# An antibody against the acidic face of a DUF4240 protein

The surface this antibody Fv covers is a patchwork of helix, loop and strand, with aspartates scattered among hydrophobic side chains. It belongs to a DUF4240 domain-containing protein from Streptomyces, and the sequence used may be just one domain.

Target: MIDTFWKMVDAQLNELKKAKTADDVIKILGETREGEAFFAGGSGDDVMGALFGAGWSLEWAEADYYWLMKAPDGSQITYIEGDVYRGDKR

Starting Fv: VH: QVQLQESGPGLVKPSETLSLTCSISGVSISDHKWSWIRQSPGKGLEWIGYIIGDQYTTYNPSLKSRLTISVDTSKNQFSLKITSVTAADTAVYYCASSRLGHSFFFDYWGQGTPVTVSS VL: EIVLTQSPATLSVSPGGRASLSCRASQSISNYLSWYQQKPGQAPRLVIYGASNRATDISPRFSGSRSGTDFNLTISRMQSGDFAVYFCQQGLRSPYTFGQGTKLEIK

Predicted complex (target, then binder):
């Protein structure tokens, strides 16, 4: 049970390394509402690291749980305590 | 083949700045967590901090005010600076890498470089 | 900060024997526990991650287990290359911390 959950998280992180747009991120994590998703894994810095691997840049970070990144295409993702939003939600 | 190698002065005077560089080959720096870890008889293994990509750092609170970790992407290197060193900073310093995942562990290590803080 | 306490400090085992090393966490760390082997003059080497997963190229003679906050590393059929110092490390939250080590020596 618990191993299946963490395998899913690892698979999401591997897919995030290929994400080129904010819409890719929302789709990979599973859209909960329009332009919104949730990362259920342990840490926002894993998401940040995956997106760095996909060529994204960090626009600002208050903490590993509260940050904004910009995709190669210019679209953006805001991360707040597991919640993931398309665009700048600061 | 992933390889990490530390470099820098082995002797540093008290109150000065310890400065080390880790050279990375066989893997891109951009999607890993890159740590500095030190080992001393008094404190054993101690995680110093990490950098993700070239932009986000986290430091051990015990050292935080004296630390800088930075990346030179063009050279595939990351570095450590510790200011105002004392004898307590005498240790073997390792750089290490961590893959992203649910469990934070160090799968590749440099060979280690001894640093002595002495007059 | 999460403290990891290893026991025993030194463990003597005959070649071919079985070693069991203990690591106890001061609070819950889920399965975010790894084990490292260190021989004199060398860097630590990852042996076990996620409490029970063997690292690449690690013999099945090495196994890890968890019961609550108690973690064990077991090495069966001890070979000369297994005598070393072993460290546990928690990977749940910063600052990431190591145990003080268990020296596994030839009896």
């Amino acid at each position: 049970m618990i191993d299946t959950f963490w395998k899913m998280v690892d698979a999401q992180l591997n897919e995030l390394k290929k994400a080129k747009t904010a819409d890719d991120v929302i789709k990979i994590l599973g859209e909960t509402r329009e332009g919104e998703a949730f990362f259920a894994g342990g840490s926002g810095d894993d998401v940040m690291g995956a997106l760095f691997g996909a060529g994204w840049s960090l626009e600002w970070a208050e903490a590993d749980y509260y940050w904004l990144m910009k995709a190669p295409d210019g679209s953006q993702i805001t991360y707040i305590e597991g919640d993931v939003y398309r665009g700048d939600k600061r | 083949q992933v390889q990490l190698q530390e470099s820098g002065p082995g002797l540093v005077k008290p109150s000065e700045t310890l400065s080390l560089t880790c050279s990375i080959s066989g893997v891109s720096i951009s999607d890993h967590k890159w740590s500095w870890i030190r080992q001393s008889p008094g404190k054993g293994l101690e995680w110093i901090g990490y950098i993700i990509g070239d932009q986000y750092t986290t430091y051990n609170p015990s050292l935080k005010s004296r630390l800088t970790i930075s990346v030179d992407t063009s050279k595939n290197q990351f570095s450590l600076k510790i200011t105002s060193v004392t004898a307590a900073d005498t240790a073997v310093y390792y750089c290490a890498s961590s893959r992203l995942g649910h469990s934070f562990f160090f799968d590749y290590w440099g060979q280690g470089t001894p640093v002595t803080v002495s007059s | 900060e999460i403290v990891l306490t290893q026991s025993p400090a030194t463990l003597s085992v005959s070649p071919g024997g079985r070693a069991s090393l203990s690591c106890r966490a001061s609070q819950s760390i889920s399965n975010y526990l790894s084990w490292y082997q260190q021989k004199p003059g060398q860097a630590p080497r990852l042996v076990i991650y996620g409490a029970s997963n063997r690292a690449t190229d690690i013999s099945p003679r090495f196994s890890g287990s968890r019961s609550g906050t108690d973690f064990n590393l077991t090495i069966s059929r001890m070979q000369s290359g297994d005598f070393a110092v072993y460290f546990c490390q928690q990977g749940l939250r910063s600052p990431y911390t190591f145990g003080q080590g268990t020296k596994l020596e030839i009896k």

Every structure and binding effect here is computed, not measured. Binder residues are labelled HC (heavy chain) or LC (light chain), and unlabelled residues are the target's. Numbering runs sequentially along each chain. Each mutant is built on, and compared with, the template, meaning the best design so far.

## CDR-H2 and the target's strand

After HC Q55W, does the binder hold the target more or less tightly?

Result: Far less tightly, the prediction says. The glutamine lies against F52 and hydrogen-bonds to the backbone of L58. Tryptophan may be too bulky here, but the mutant has no reliable pose to inspect.

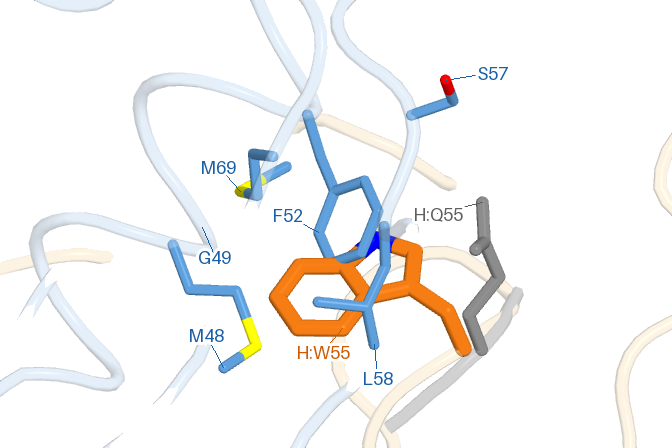
HC Q55W overlaid on the template's pose near F52 and L58, with the old side chain gray, the new one orange and target residues blue. In every panel, a dashed line is a polar contact in that particular model; the description keeps to bonds found in a majority of the models.

## CDR-H3 and its surroundings

Does the HC F105M, LC L92Y mutant gain or lose affinity?

Result: It gains predicted affinity and becomes the template. Neither position makes steady contact before or after, but the backbone of HC G101 now hydrogen-bonds to D46. The effect may be indirect, and neither mutation can take sole credit.

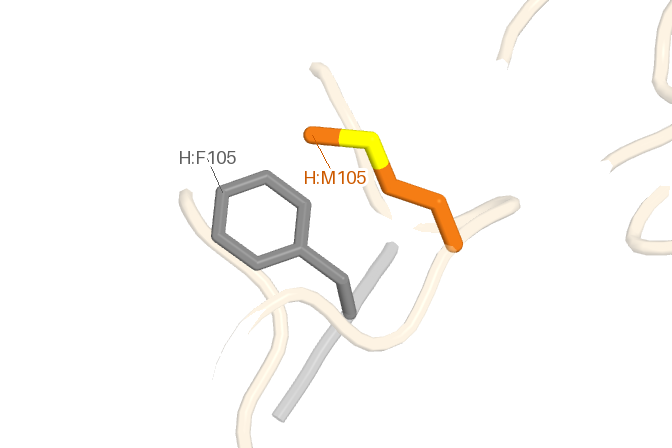
HC F105M, with no target residue close enough to draw.

Is HC L100F an improvement?

Result: No, a predicted regression. Leucine rests on G49 and A50, while phenylalanine trades A50 for D46. A nonpolar ring may be a poor neighbour for that carboxylate.

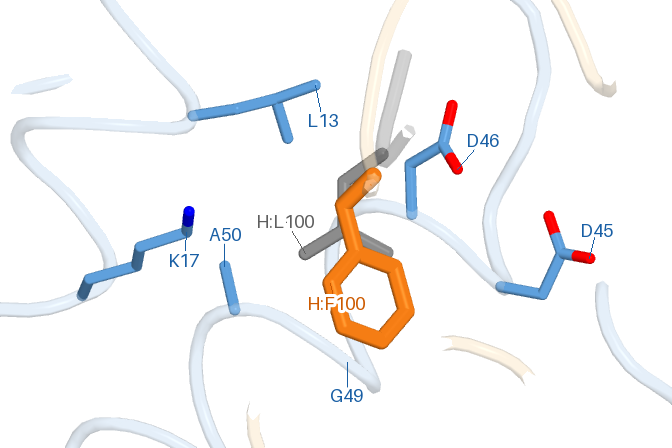
HC L100F beside D45, D46, G49 and A50.

Should HC G101S go into affinity maturation?

Result: No, it is expected to undermine binding. Serine touches and hydrogen-bonds to D10, but the glycine's backbone bond to D46 disappears. That loss seems to outweigh the gains, including new contacts from HC Y50 and LC Y32.

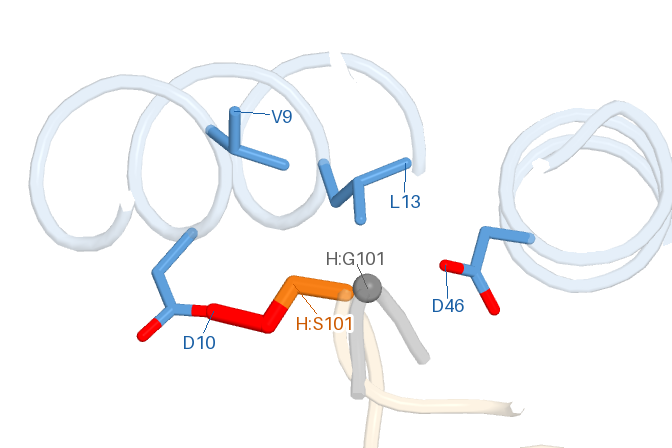
HC G101S among V9, D10, L13 and D46.

## The helix bearing D45 and F52

What is the effect of HC K33R with LC Y32R?

Result: Unfavourable, as modelled binding suffers. HC R33 keeps the lysine's salt bridges to D45 and D46 but not its snug fit against D45. LC R32 gives up the tyrosine's contact with W6 for a hydrogen bond to the G41 backbone. Lost packing could explain it, though either mutation may be responsible.

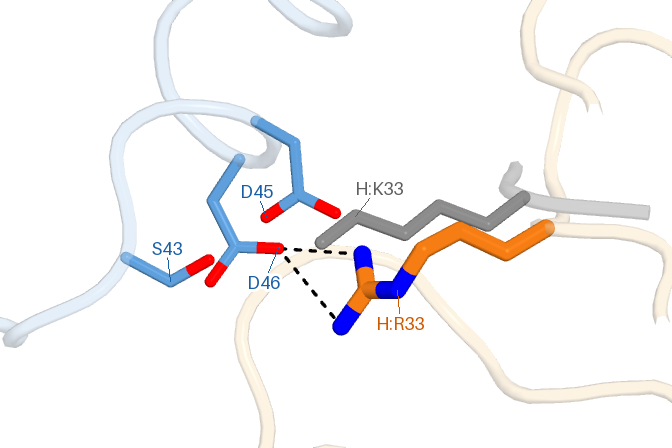
HC K33R near S43, D45 and D46.

True or false: HC I52K with LC N31T weakens binding?

Result: True, predicted binding is much weaker. The isoleucine nestles against D45 and F52, whereas LC N31 has no stable contact. A charge beside F52 may be costly, but no dependable pose emerges and the mutations cannot be separated.

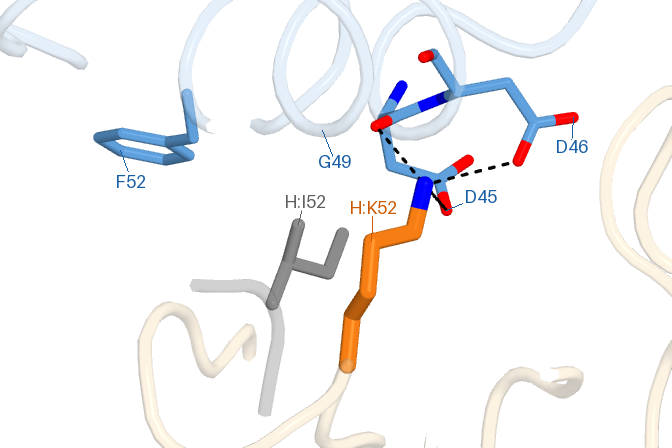
HC I52K near D45, G49 and F52.

With HC I52F, is binding tighter or looser?

Result: Far looser, by prediction, and again the pose is uncertain. Phenylalanine is hydrophobic too, so the space by D45 and F52 probably needs isoleucine's compact shape as well as its chemistry.

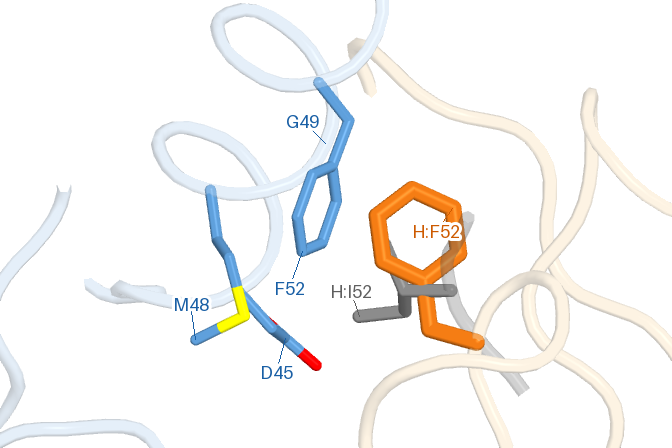
HC I52F near D45, M48, G49 and F52.

## From the N-terminal helix to the D64 loop

Does HC H102R gain or lose affinity?

Result: It gains computed affinity and is carried forward. Histidine's hydrogen bond to D10 becomes a salt bridge, and arginine also lies along W6, so both its charge and its length appear useful. HC S103 picks up hydrogen bonds to D46, while HC K33 loses its bridge to that residue.

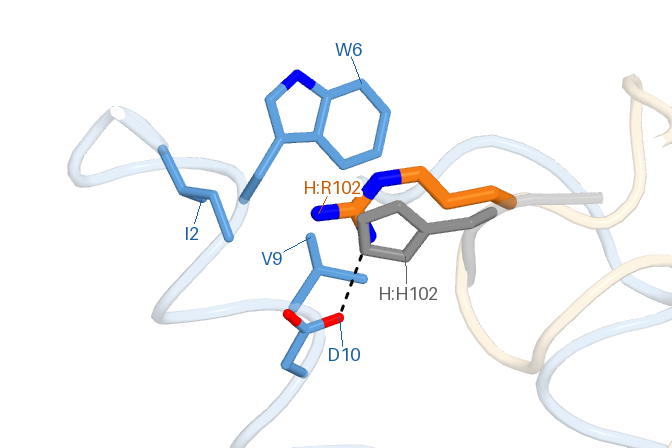
HC H102R beside W6, V9 and D10.

Does HC T58N improve binding?

Result: Yes, a predicted improvement, and it joins the template. Threonine makes no lasting contact and asparagine only grazes D64, so the contacts do not really explain the gain.

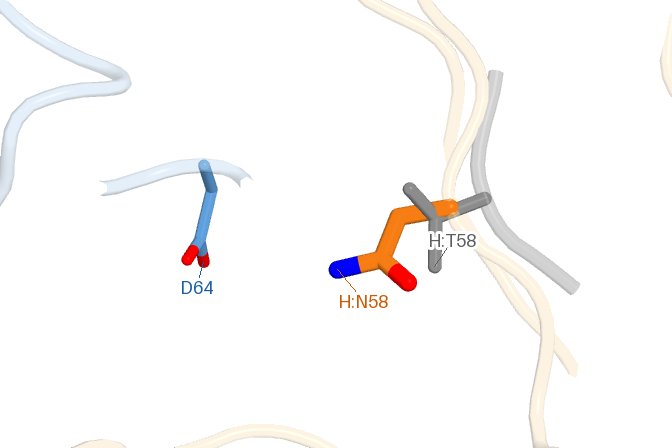
HC T58N near D64.

Do HC Q55R and HC R102P belong in affinity maturation?

Result: No, they are expected to harm binding badly. HC R55 keeps the bond to the L58 backbone but leaves F52. Proline touches F5, W6 and V9 yet cannot pair with D10. The pose shifts and HC R99 also loses its salt bridge to D10, though blame cannot be pinned on either mutation.

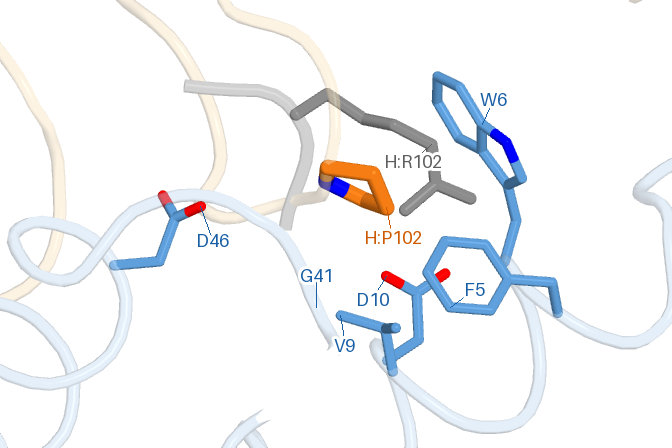
HC R102P among F5, W6, V9 and D10.

What does HC L100F do on the current template?

Result: It is unfavourable, lowering modelled binding. The ring keeps leucine's contact with G49 and again presses on D46. HC S103 loses a hydrogen bond to D46 and HC F104 leaves W6, suggesting that the bulk unsettles the loop.

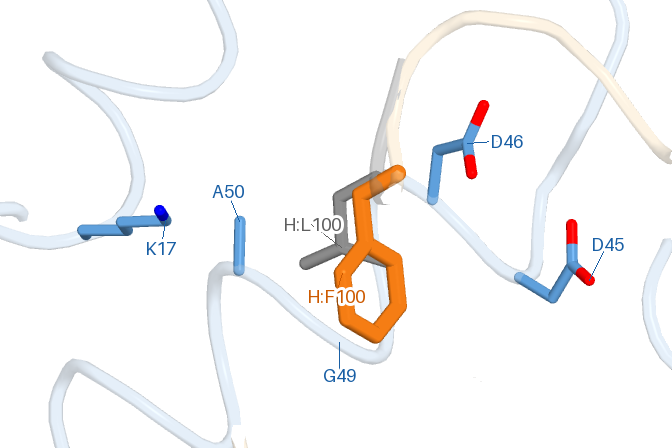
HC L100F near K17, D46 and G49.

True or false: LC N53D makes a weaker binder?

Result: True, it is predicted to be weaker. Asparagine just brushes I2 and W6. Aspartate hydrogen-bonds to W6, but the bridge between HC R99 and D10 is lost. Extra negative charge may be unwelcome on this acidic surface.

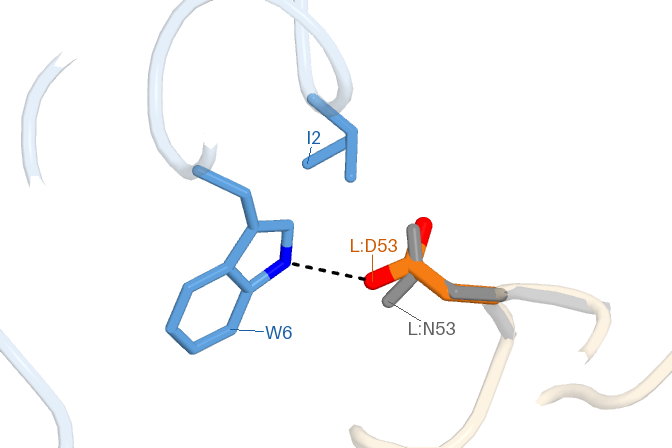
LC N53D beside I2 and W6.

After HC R102Y, is binding stronger or weaker?

Result: Much weaker, the model suggests. Tyrosine keeps contact with W6 and adds I2, but D10 loses its salt bridges to both HC R102 and HC R99. As with proline, hydrophobic contact seems no substitute for engaging D10.

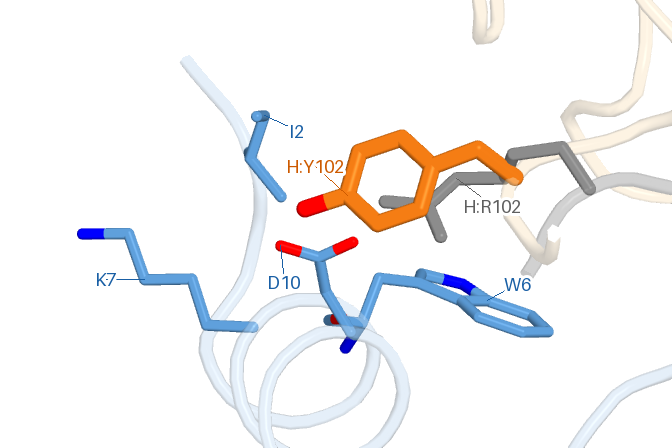
HC R102Y near I2, W6, K7 and D10.

## Around D45 and D64

Does the HC Y56R, HC L100Y mutant gain or lose affinity?

Result: It loses a great deal of predicted affinity. HC Y56 spans M48, L58, A61 and D64 and hydrogen-bonds to the D64 backbone. Arginine keeps only M48 and pairs with D45, which HC K33 stops bridging. HC Y100 adds D46 to leucine's G49 contact, as phenylalanine did. Both mutations may contribute.

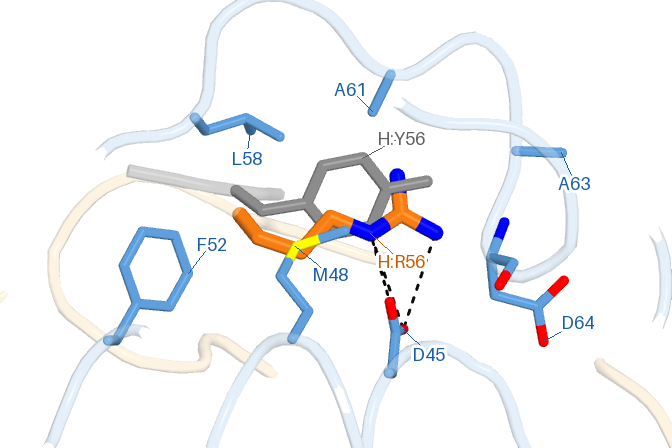
HC Y56R among D45, M48, L58, A61 and D64.

Is HC L100F with LC Y96R an improvement?

Result: Yes, predicted binding improves, and both are kept. LC Y96 only skims D45 and D64, whereas arginine forms salt bridges with them. HC F100 retains G49 and now leans on D45 rather than D46. Since HC L100F alone hurt this same template, the arginine probably drives the gain, though it is never tested alone.

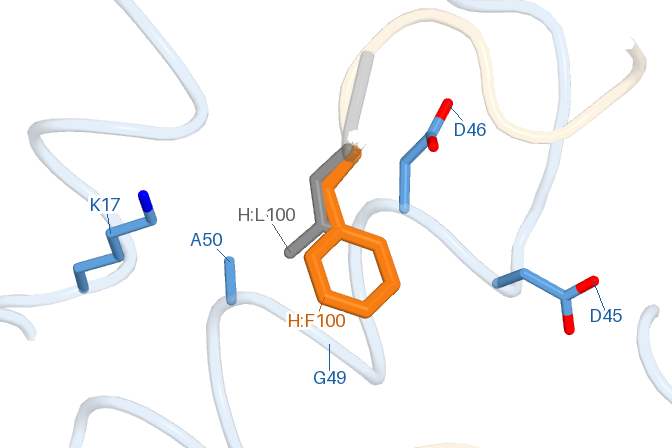
HC L100F beside D45, D46, G49 and A50.

## The whole interface

That mutant is the best design overall, carrying HC T58N, L100F, H102R and F105M with LC L92Y and Y96R. Its modelled interface is confident, and its predicted binding is far better than the starting Fv's.

Final Fv: VH: QVQLQESGPGLVKPSETLSLTCSISGVSISDHKWSWIRQSPGKGLEWIGYIIGDQYTNYNPSLKSRLTISVDTSKNQFSLKITSVTAADTAVYYCASSRFGRSFMFDYWGQGTPVTVSS VL: EIVLTQSPATLSVSPGGRASLSCRASQSISNYLSWYQQKPGQAPRLVIYGASNRATDISPRFSGSRSGTDFNLTISRMQSGDFAVYFCQQGYRSPRTFGQGTKLEIK

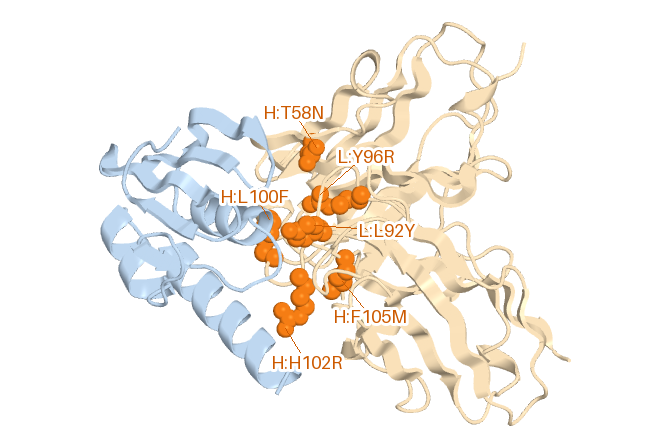
The final complex, target pale blue and binder pale orange, with side chains that differ from the start as orange spheres.

What does this target want? The predictions favour positive side chains placed at its aspartates: HC R102 between D10 and W6, HC K33 at D45, and LC R96 across D45 and D64. LC R93 similarly pairs with E81. They also favour glycine at HC 101 and serine at HC 103 for hydrogen bonds to D46.

In CDR-H2, they favour compact, hydrophobic HC I52 and polar HC Q55 against F52, with aromatic HC Y56 over M48, L58 and A61.

They argue against bulky rings at HC 52 or 55, a ring at HC 100 that presses on D46, an acid at LC 53, and giving up the D10 salt bridge. Positive charge is no cure-all either: every mutant that puts it in place of a well-packed hydrophobic residue is predicted to bind worse, although each also carries a second mutation.